# Shaping a minibinder's interface with an AIG2-like protein

The starting design is a 76-residue minibinder that lays two helices against its target, a gamma-glutamylcyclotransferase AIG2-like domain-containing protein from Burkholderiaceae. All the structures and binding effects described here are computed, and none has been measured.

Target sequence: MPRVFVYGTLRAGEVNDLNRAATRHGIEAPTLVGTGTIAGRLYDFGTYPGLVLDAAAGPVAGDIYDIPDALLPVLDEIEEVYPGQATLFVRETQPVALAGAATDCLLYPVADSAVTGLVCIDSGDWVAYRRARDAAAA

Starting design: SLEAELRRRLKHILLVYTLWYRKFGKRFKLQLEQGSGAAHAAITRRHIFDLENARRVYVNNVAQAHRDFREAKRRQ

Structure prediction before any mutation:
Amino acid sequence: MPRVFVYGTLRAGEVNDLNRAATRHGIEAPTLVGTGTIAGRLYDFGTYPGLVLDAAAGPVAGDIYDIPDALLPVLDEIEEVYPGQATLFVRETQPVALAGAATDCLLYPVADSAVTGLVCIDSGDWVAYRRARDAAAA
Amino acid sequence: SLEAELRRRLKHILLVYTLWYRKFGKRFKLQLEQGSGAAHAAITRRHIFDLENARRVYVNNVAQAHRDFREAKRRQ
Repeated sequence: MPRVFVYGTLRAGEVNDLNRAATRHGIEAPTLVGTGTIAGRLYDFGTYPGLVLDAAAGPVAGDIYDIPDALLPVLDEIEEVYPGQATLFVRETQPVALAGAATDCLLYPVADSAVTGLVCIDSGDWVAYRRARDAAAA
Repeated sequence: SLEAELRRRLKHILLVYTLWYRKFGKRFKLQLEQGSGAAHAAITRRHIFDLENARRVYVNNVAQAHRDFREAKRRQ
């Protein structure tokens, strides 16, 4: 089973919640392994964030799932990652901190050149940030 | 050349904006499908704000690319 780290809209309770994506496509539910972090900078694109990997930066929070093989193409489609095309997000494998140890996960970062002029989410926590932002707008 | 660098940079800025904009459309459709009629107004207001913000960032990045080009030309 592929292991994935999701830091934005694929997180539990978010608009593209991975569990709901699996149900929509008739695929077995993913298994939540836990929450973890990766070093990077998180940026506000509006209805979704983007992660720039940066070993010198603070932690970005995310959910870690083991997913059925069939769900991987669905994640690629959600993140608009297409073979042989320029894409905003790309799929990478990176070590992610889980319970004090590193585990290799697939994740979808953006390039540093894609975040010029965007608001940085200093906390590294999309879900908390989005909730606060939406509460302030209500 | 400085001109070729500017053209490449402007193409990249446009590509990022195009991809960013396109993804908003997919997100907006999904939010409307999941949301109640009562939530649609708020979802639409957020969508409009995000489109305008993305456009503002794009315009600012283009302007910065041109300013940087002019500065580099002065140093030649």

The binder's first helix supplies most of the interface. Its W20 and F24 meet a target loop bearing the aromatic residues F45 and Y48, while its R22, K23 and K26 face the target's acidic E77, E79 and E80. The second helix touches the same loop and reaches the target's T116, L118 and R133.

Each candidate makes one substitution in the working design, meaning the best design so far.

## Candidate 1: R27D

In the first helix, R27 hydrogen-bonds to the target's T9 and rests against T9 and Y48. Aspartate shortens the side chain and reverses its charge.

The candidate is a much better predicted binder and becomes the working design. D27 hydrogen-bonds to the target's N16 and touches T47, which also gains contacts with the binder's F24 and D50. One reading is that the long arginine fits poorly here, and a shorter residue lets its neighbors settle against the loop.

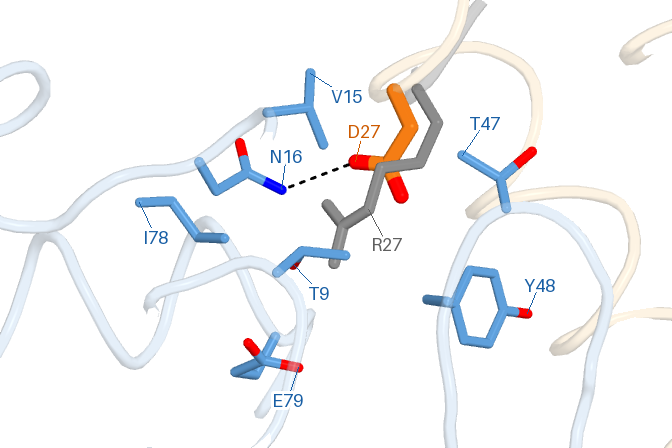
R27D, with the old side chain in gray, the new one in orange and target residues, including T9, N16, T47 and Y48, in blue. These views use one predicted model apiece and draw its polar contacts as dashes; some don't hold up in repeat predictions, and the text doesn't count them.

## Candidate 2: W20H

Histidine replaces the binder's W20, which lies against the target's F45 and L118 and hydrogen-bonds to the backbone of F45.

This is expected to reduce affinity sharply, so tryptophan stays. H20 touches the target's F45, Y48 and L88 and hydrogen-bonds to Y48, but loses L118 and the bond to F45. The smaller ring probably cannot span the same hydrophobic surface while reaching that backbone.

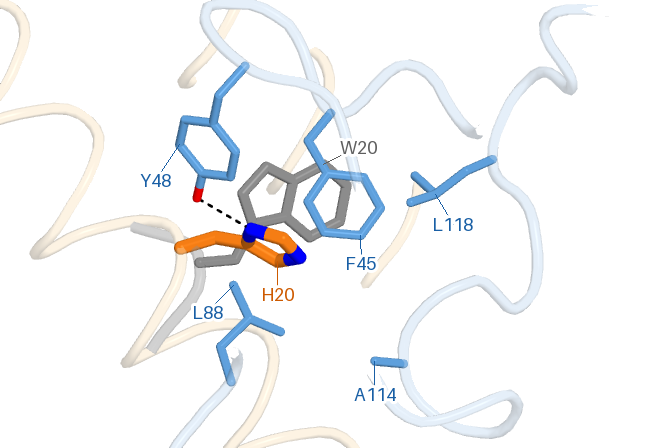
W20H among target residues F45, Y48, L88 and L118.

## Candidate 3: R22I

The binder's R22 forms a salt bridge with E80, in a target loop. Here it becomes isoleucine, which is branched and uncharged.

The result is a far poorer predicted binder and is set aside. I22 only grazes E80, and the binder's K26 loses its salt bridge to the target's E77. This acidic patch seems to call for the reach and positive charge that arginine supplies.

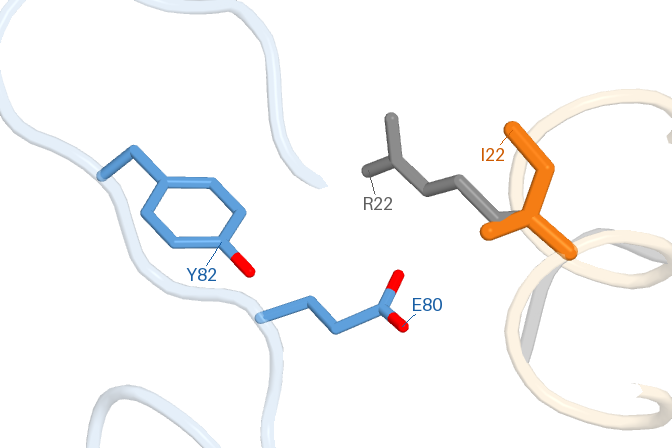
R22I beside target residues E80 and Y82.

## Candidate 4: R46A

On the second helix, R46 leans against the target's R133, bringing like charges close together. Alanine trims it to a methyl group.

The substitution is expected to hurt considerably, and R46 is kept. A46 has no lasting contact with the target, and the binder's D27 and D50 both lose interactions with the target's T47. Arginine's packing may be worth more than the repulsion costs, so nearby like charges are not in themselves a reason to remove a residue.

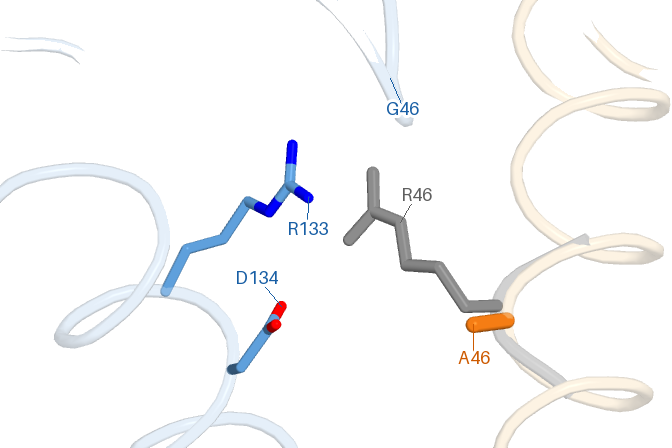
R46A near target residues G46, R133 and D134.

## Candidate 5: D27I

The working design's D27 hydrogen-bonds to the target's N16 and touches T47. Isoleucine puts a compact hydrocarbon in its place.

The change is expected to enhance affinity and is carried forward. I27 gives up the hydrogen bond but sits against both T47 and Y48, and the binder's W20 now also presses against Y48. Both residues shorter than arginine improve on it, and the nonpolar one plausibly makes the better partner for the tyrosine ring.

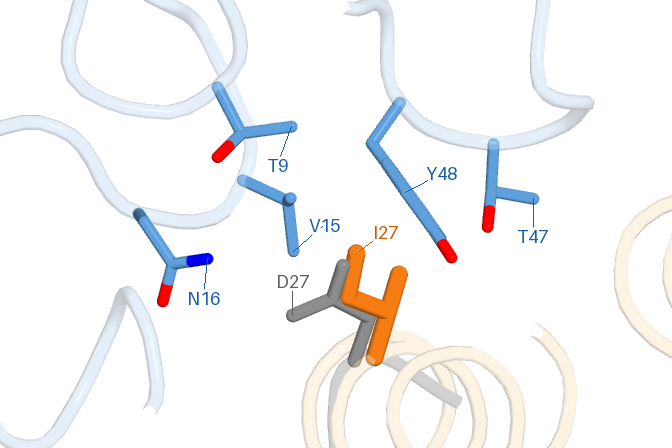
D27I with target residues N16, T47 and Y48.

## Candidate 6: K26R

K26, on the first helix, forms salt bridges with the target's E77 and E80 and hydrogen-bonds to the E77 backbone. Arginine carries the same charge on a broader tip.

Predicted binding is about the same, so lysine remains. R26 preserves those interactions and adds a hydrogen bond to the target's Y82. The shared positive charge may matter more than the extra bond.

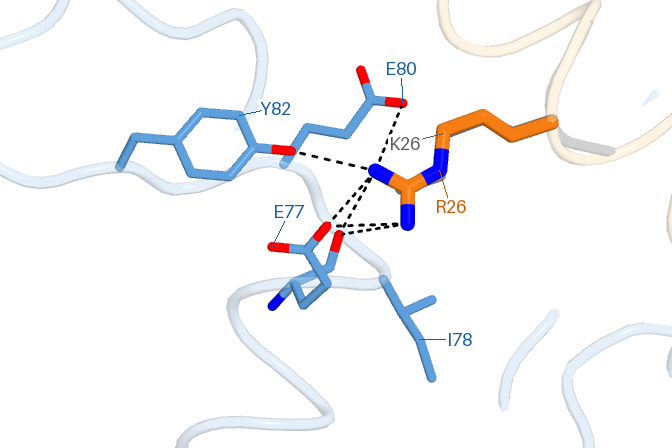
R26 replacing K26 near target residues E77, E80 and Y82.

## Candidate 7: N61P

Proline replaces N61, a second-helix residue that touches the target's T116 and hydrogen-bonds to its backbone.

This candidate is expected to be a weaker binder and is dropped. P61 makes no consistent target contact, and the binder's F24 loses hold of the target's F45 and Y48. Proline lacks the backbone NH used in helical hydrogen bonding, so a distorted helix could explain effects that far away.

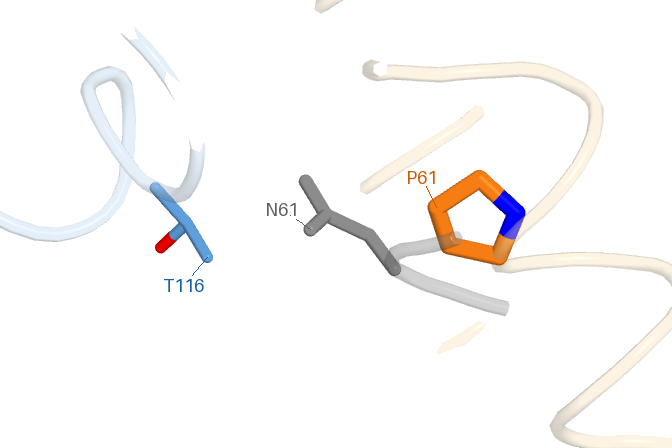
N61P next to target residue T116.

## Candidate 8: K23S

The binder's K23 runs alongside the target's Y48 and F89, hydrogen-bonds to the I78 backbone and forms a salt bridge with E79. Serine is short, polar and neutral.

Serine is expected to hurt, and the working design keeps lysine. S23 still touches Y48 and finds a hydrogen bond to the target's E80, but loses I78, E79 and F89. It likely lacks both the length and the charge for this site.

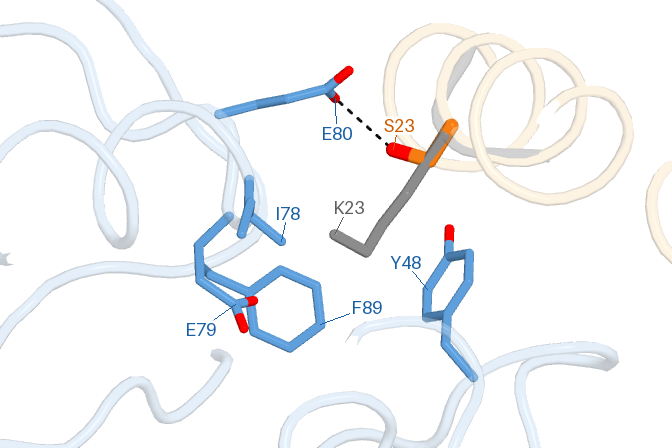
K23S among target residues Y48, I78, E79, E80 and F89.

## Candidate 9: K23R

Arginine, also long and positively charged, now takes the place of K23 between the target's Y48, F89, I78 and E79.

Expected affinity hardly moves, and the substitution is not adopted. R23 loses the bond to the I78 backbone but retains the aromatic contacts and the E79 salt bridge. This suggests that a long side chain with a positive tip counts for more than that particular hydrogen bond.

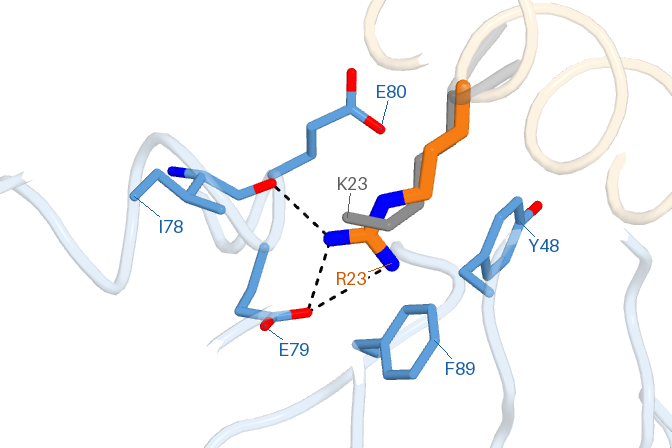
K23R with target residues Y48, I78, E79 and F89.

## Candidate 10: L15V

L15, in the first helix, just brushes the target's A86. Valine is also hydrophobic, with one carbon fewer.

The candidate is neither a better nor a poorer predicted binder, so leucine stays. V15 makes the same glancing contact, and the position is probably too peripheral for so modest a change to register.

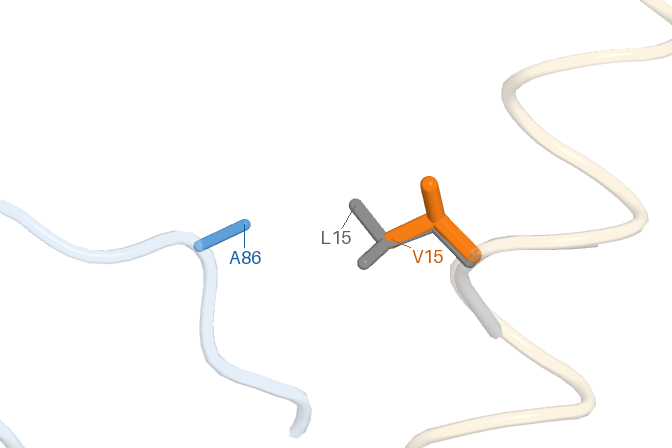
L15V beside target residue A86.

## Candidate 11: K23V

Valine, which branches next to the backbone, replaces the binder's K23, the partner of the target's Y48, I78, E79 and F89.

A much weaker binder is expected, and the candidate is discarded. Its placement on the target is too uncertain for new contacts to be described. Lost reach and charge may contribute, as may valine's low preference for helices.

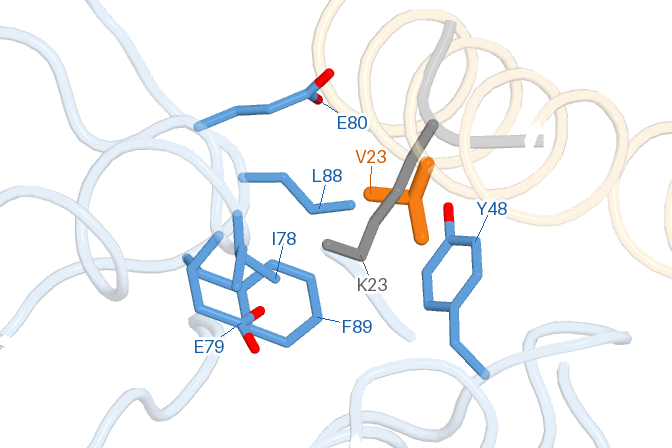
K23V laid onto the working design's pose, with target residues Y48, I78, E79 and F89.

## Candidate 12: K23F

The binder's K23 touches the target's aromatic Y48 and F89 as well as its acidic E79. Phenylalanine offers these neighbors an uncharged ring.

The ring is expected to reduce affinity and is not kept. F23 contacts the target's Y48, E79, E80 and F89 but cannot form a salt bridge, and the binder's I27 loses contact with Y48. Aromatic packing apparently does not make up for the missing charge.

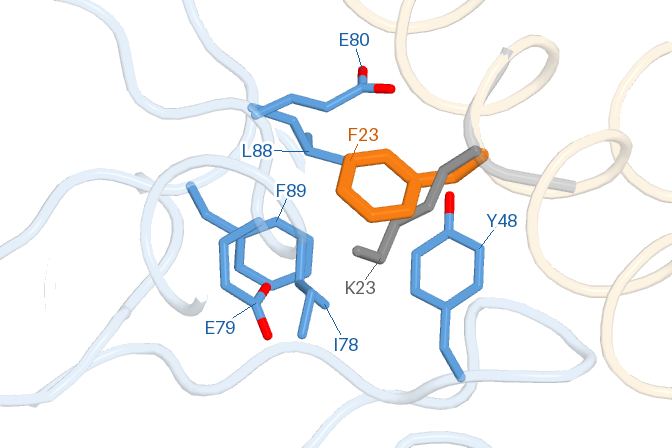
K23F amid target residues Y48, E79, E80 and F89.

## Candidate 13: D50M

On the second helix, D50 rests against the target's G46 and hydrogen-bonds to the T47 backbone. It becomes methionine, which is flexible and nonpolar.

This is expected neither to help nor to hurt, leaving aspartate in place. M50 keeps the G46 contact without the hydrogen bond. New packing between the binder's F24 and the target's G46 and T47 may offset the loss.

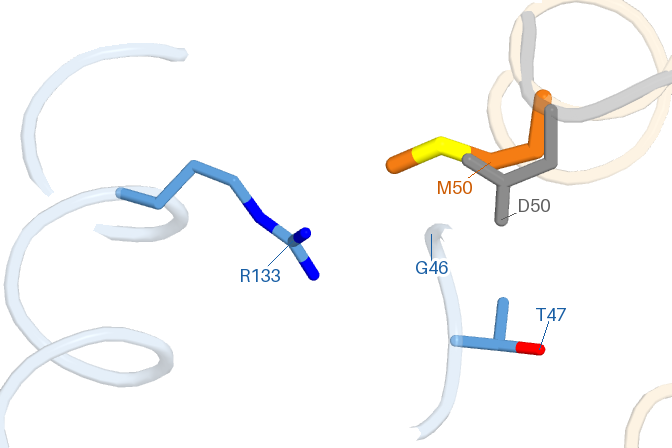
D50M near target residues G46, T47 and R133.

## Candidate 14: Q34E

Late in the first helix, Q34 hydrogen-bonds to the target's R20 and to the backbone of its V15. Glutamate has a similar shape and a negative charge.

Predicted affinity is essentially unchanged, and glutamine stays. E34 forms salt bridges with R20 and R24 on a target helix but loses the V15 bond. The trade may be even because salt bridges at a protein surface compete with water.

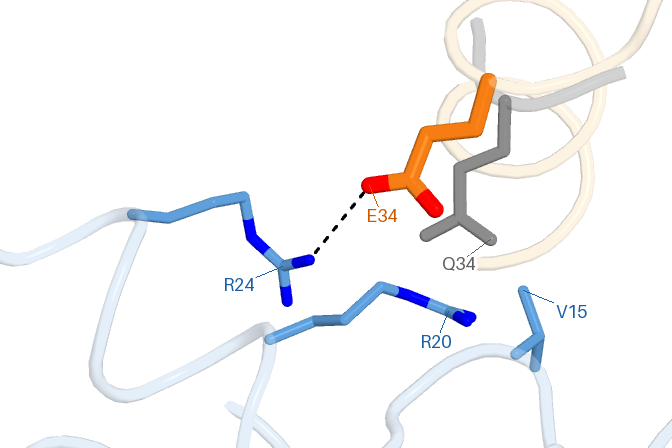
Q34E with target residues V15, R20 and R24.

## Candidate 15: K23Y

Tyrosine brings a ring with a hydroxyl group to the spot where the binder's K23 meets the target's Y48, F89, I78 and E79.

It makes a much poorer predicted binder, so lysine is retained. Y23 keeps the aromatic contacts and a hydrogen bond to the I78 backbone, but the E79 salt bridge is gone and the binder's I27 again parts from Y48. Bulk without charge is the likely problem, though the contacts do not clearly explain why tyrosine fares worse than phenylalanine.

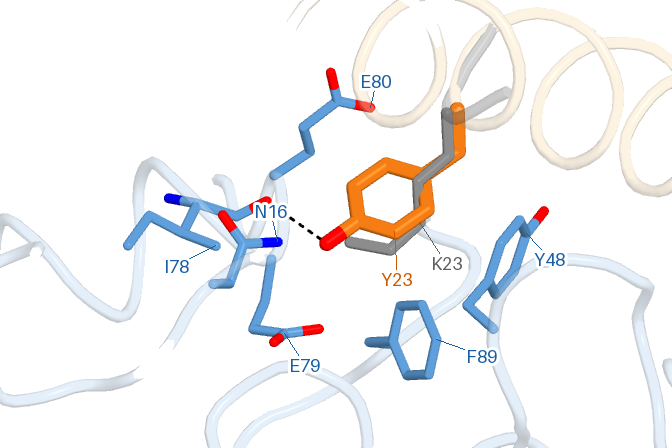
K23Y among target residues Y48, I78, E79, E80 and F89.

## Candidate 16: Q31V

Q31, on the first helix, lies against V15 in a target loop. The substitution makes it a valine too.

Affinity is expected to fall, and the working design is unchanged. V31 still touches V15, while the binder's V57 loses contact with the target's G117. These shifts offer no clear explanation, although valine generally suits a helix less well than glutamine.

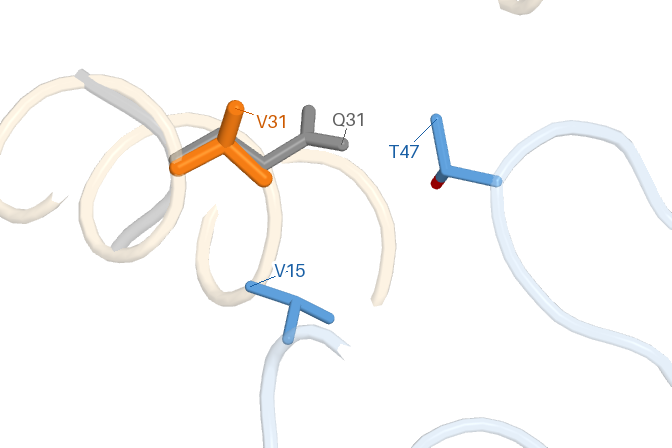
Q31V near target residues V15 and T47.

## Candidate 17: F24L

The binder's F24 sits against the target's F45 and Y48. Leucine keeps the position hydrophobic with a smaller, nonaromatic side chain.

This candidate is expected to be a stronger binder and becomes the working design. L24 keeps Y48 but no longer reaches F45, and no new contact accounts for the gain. Leucine may fit more easily beside the loop, or its preference for helices may help.

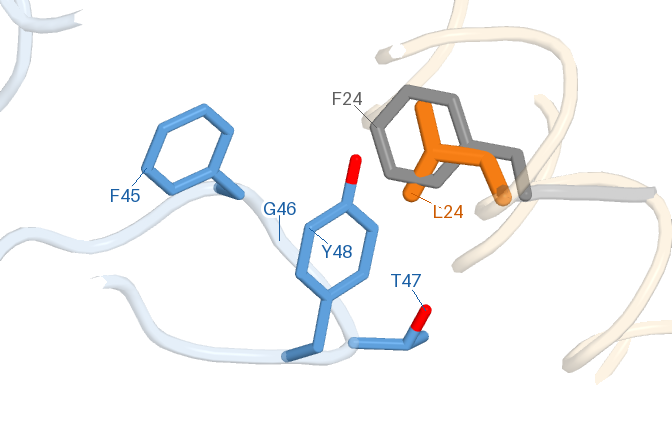
F24L against target residues F45, G46, T47 and Y48.

## Candidate 18: Q34Y

In the current working design, Q34 hydrogen-bonds to the backbone of the target's V15. Tyrosine puts a large polar ring there.

Little change in affinity is expected, so glutamine remains. Y34 leaves V15 to lie against the target's R20 and hydrogen-bond to its R24, which also pairs with the binder's E33. As with glutamate, one set of contacts seems to stand in for another.

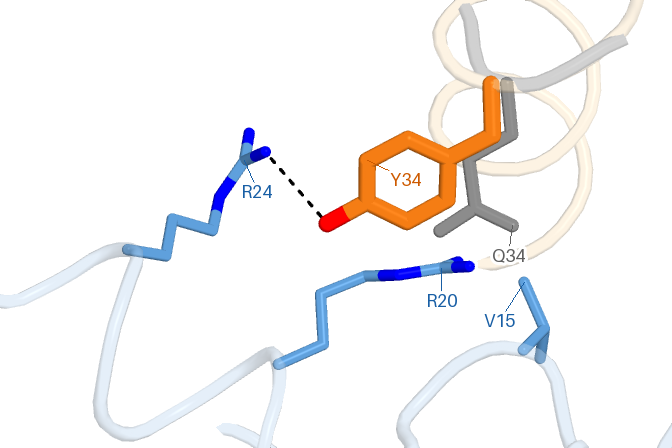
Q34Y beside target residues V15, R20 and R24.

## The resulting design

The best design overall is candidate 17. It carries F24L and R27I, the latter by way of aspartate, and is a far better predicted binder than the start, with a confidently modelled interface.

Final sequence: SLEAELRRRLKHILLVYTLWYRKLGKIFKLQLEQGSGAAHAAITRRHIFDLENARRVYVNNVAQAHRDFREAKRRQ

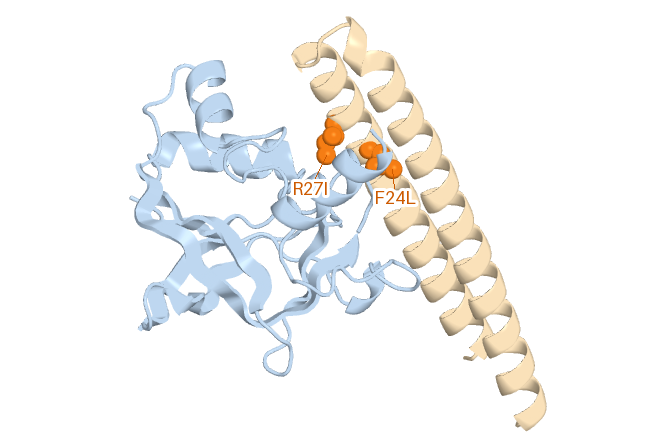
The final complex, with the target in pale blue, the binder in pale orange and the changed side chains, L24 and I27, as orange spheres.

## What this target wants from a binder

Along the target loop from F45 to Y48, the predictions favor tryptophan at binder position 20, accompanied by medium-sized hydrophobic residues: leucine at 24 and isoleucine at 27. Histidine at 20 and arginine at 27 are strongly disfavored.

Facing the target's E77, E79 and E80, they favor long, positive side chains: arginine at binder position 22, and lysine or arginine at 23 and 26. Position 23 appears to need both reach past the target's aromatic rings and charge for E79, since the small, branched and aromatic replacements all lower predicted affinity.

On the second helix, the predictions support keeping R46 and N61 and avoiding alanine and proline, respectively. In the first helix they prefer glutamine to valine at 31. Binder positions 15, 34 and 50 tolerate the substitutions tried, making them the likeliest places to vary the sequence at little cost to predicted binding.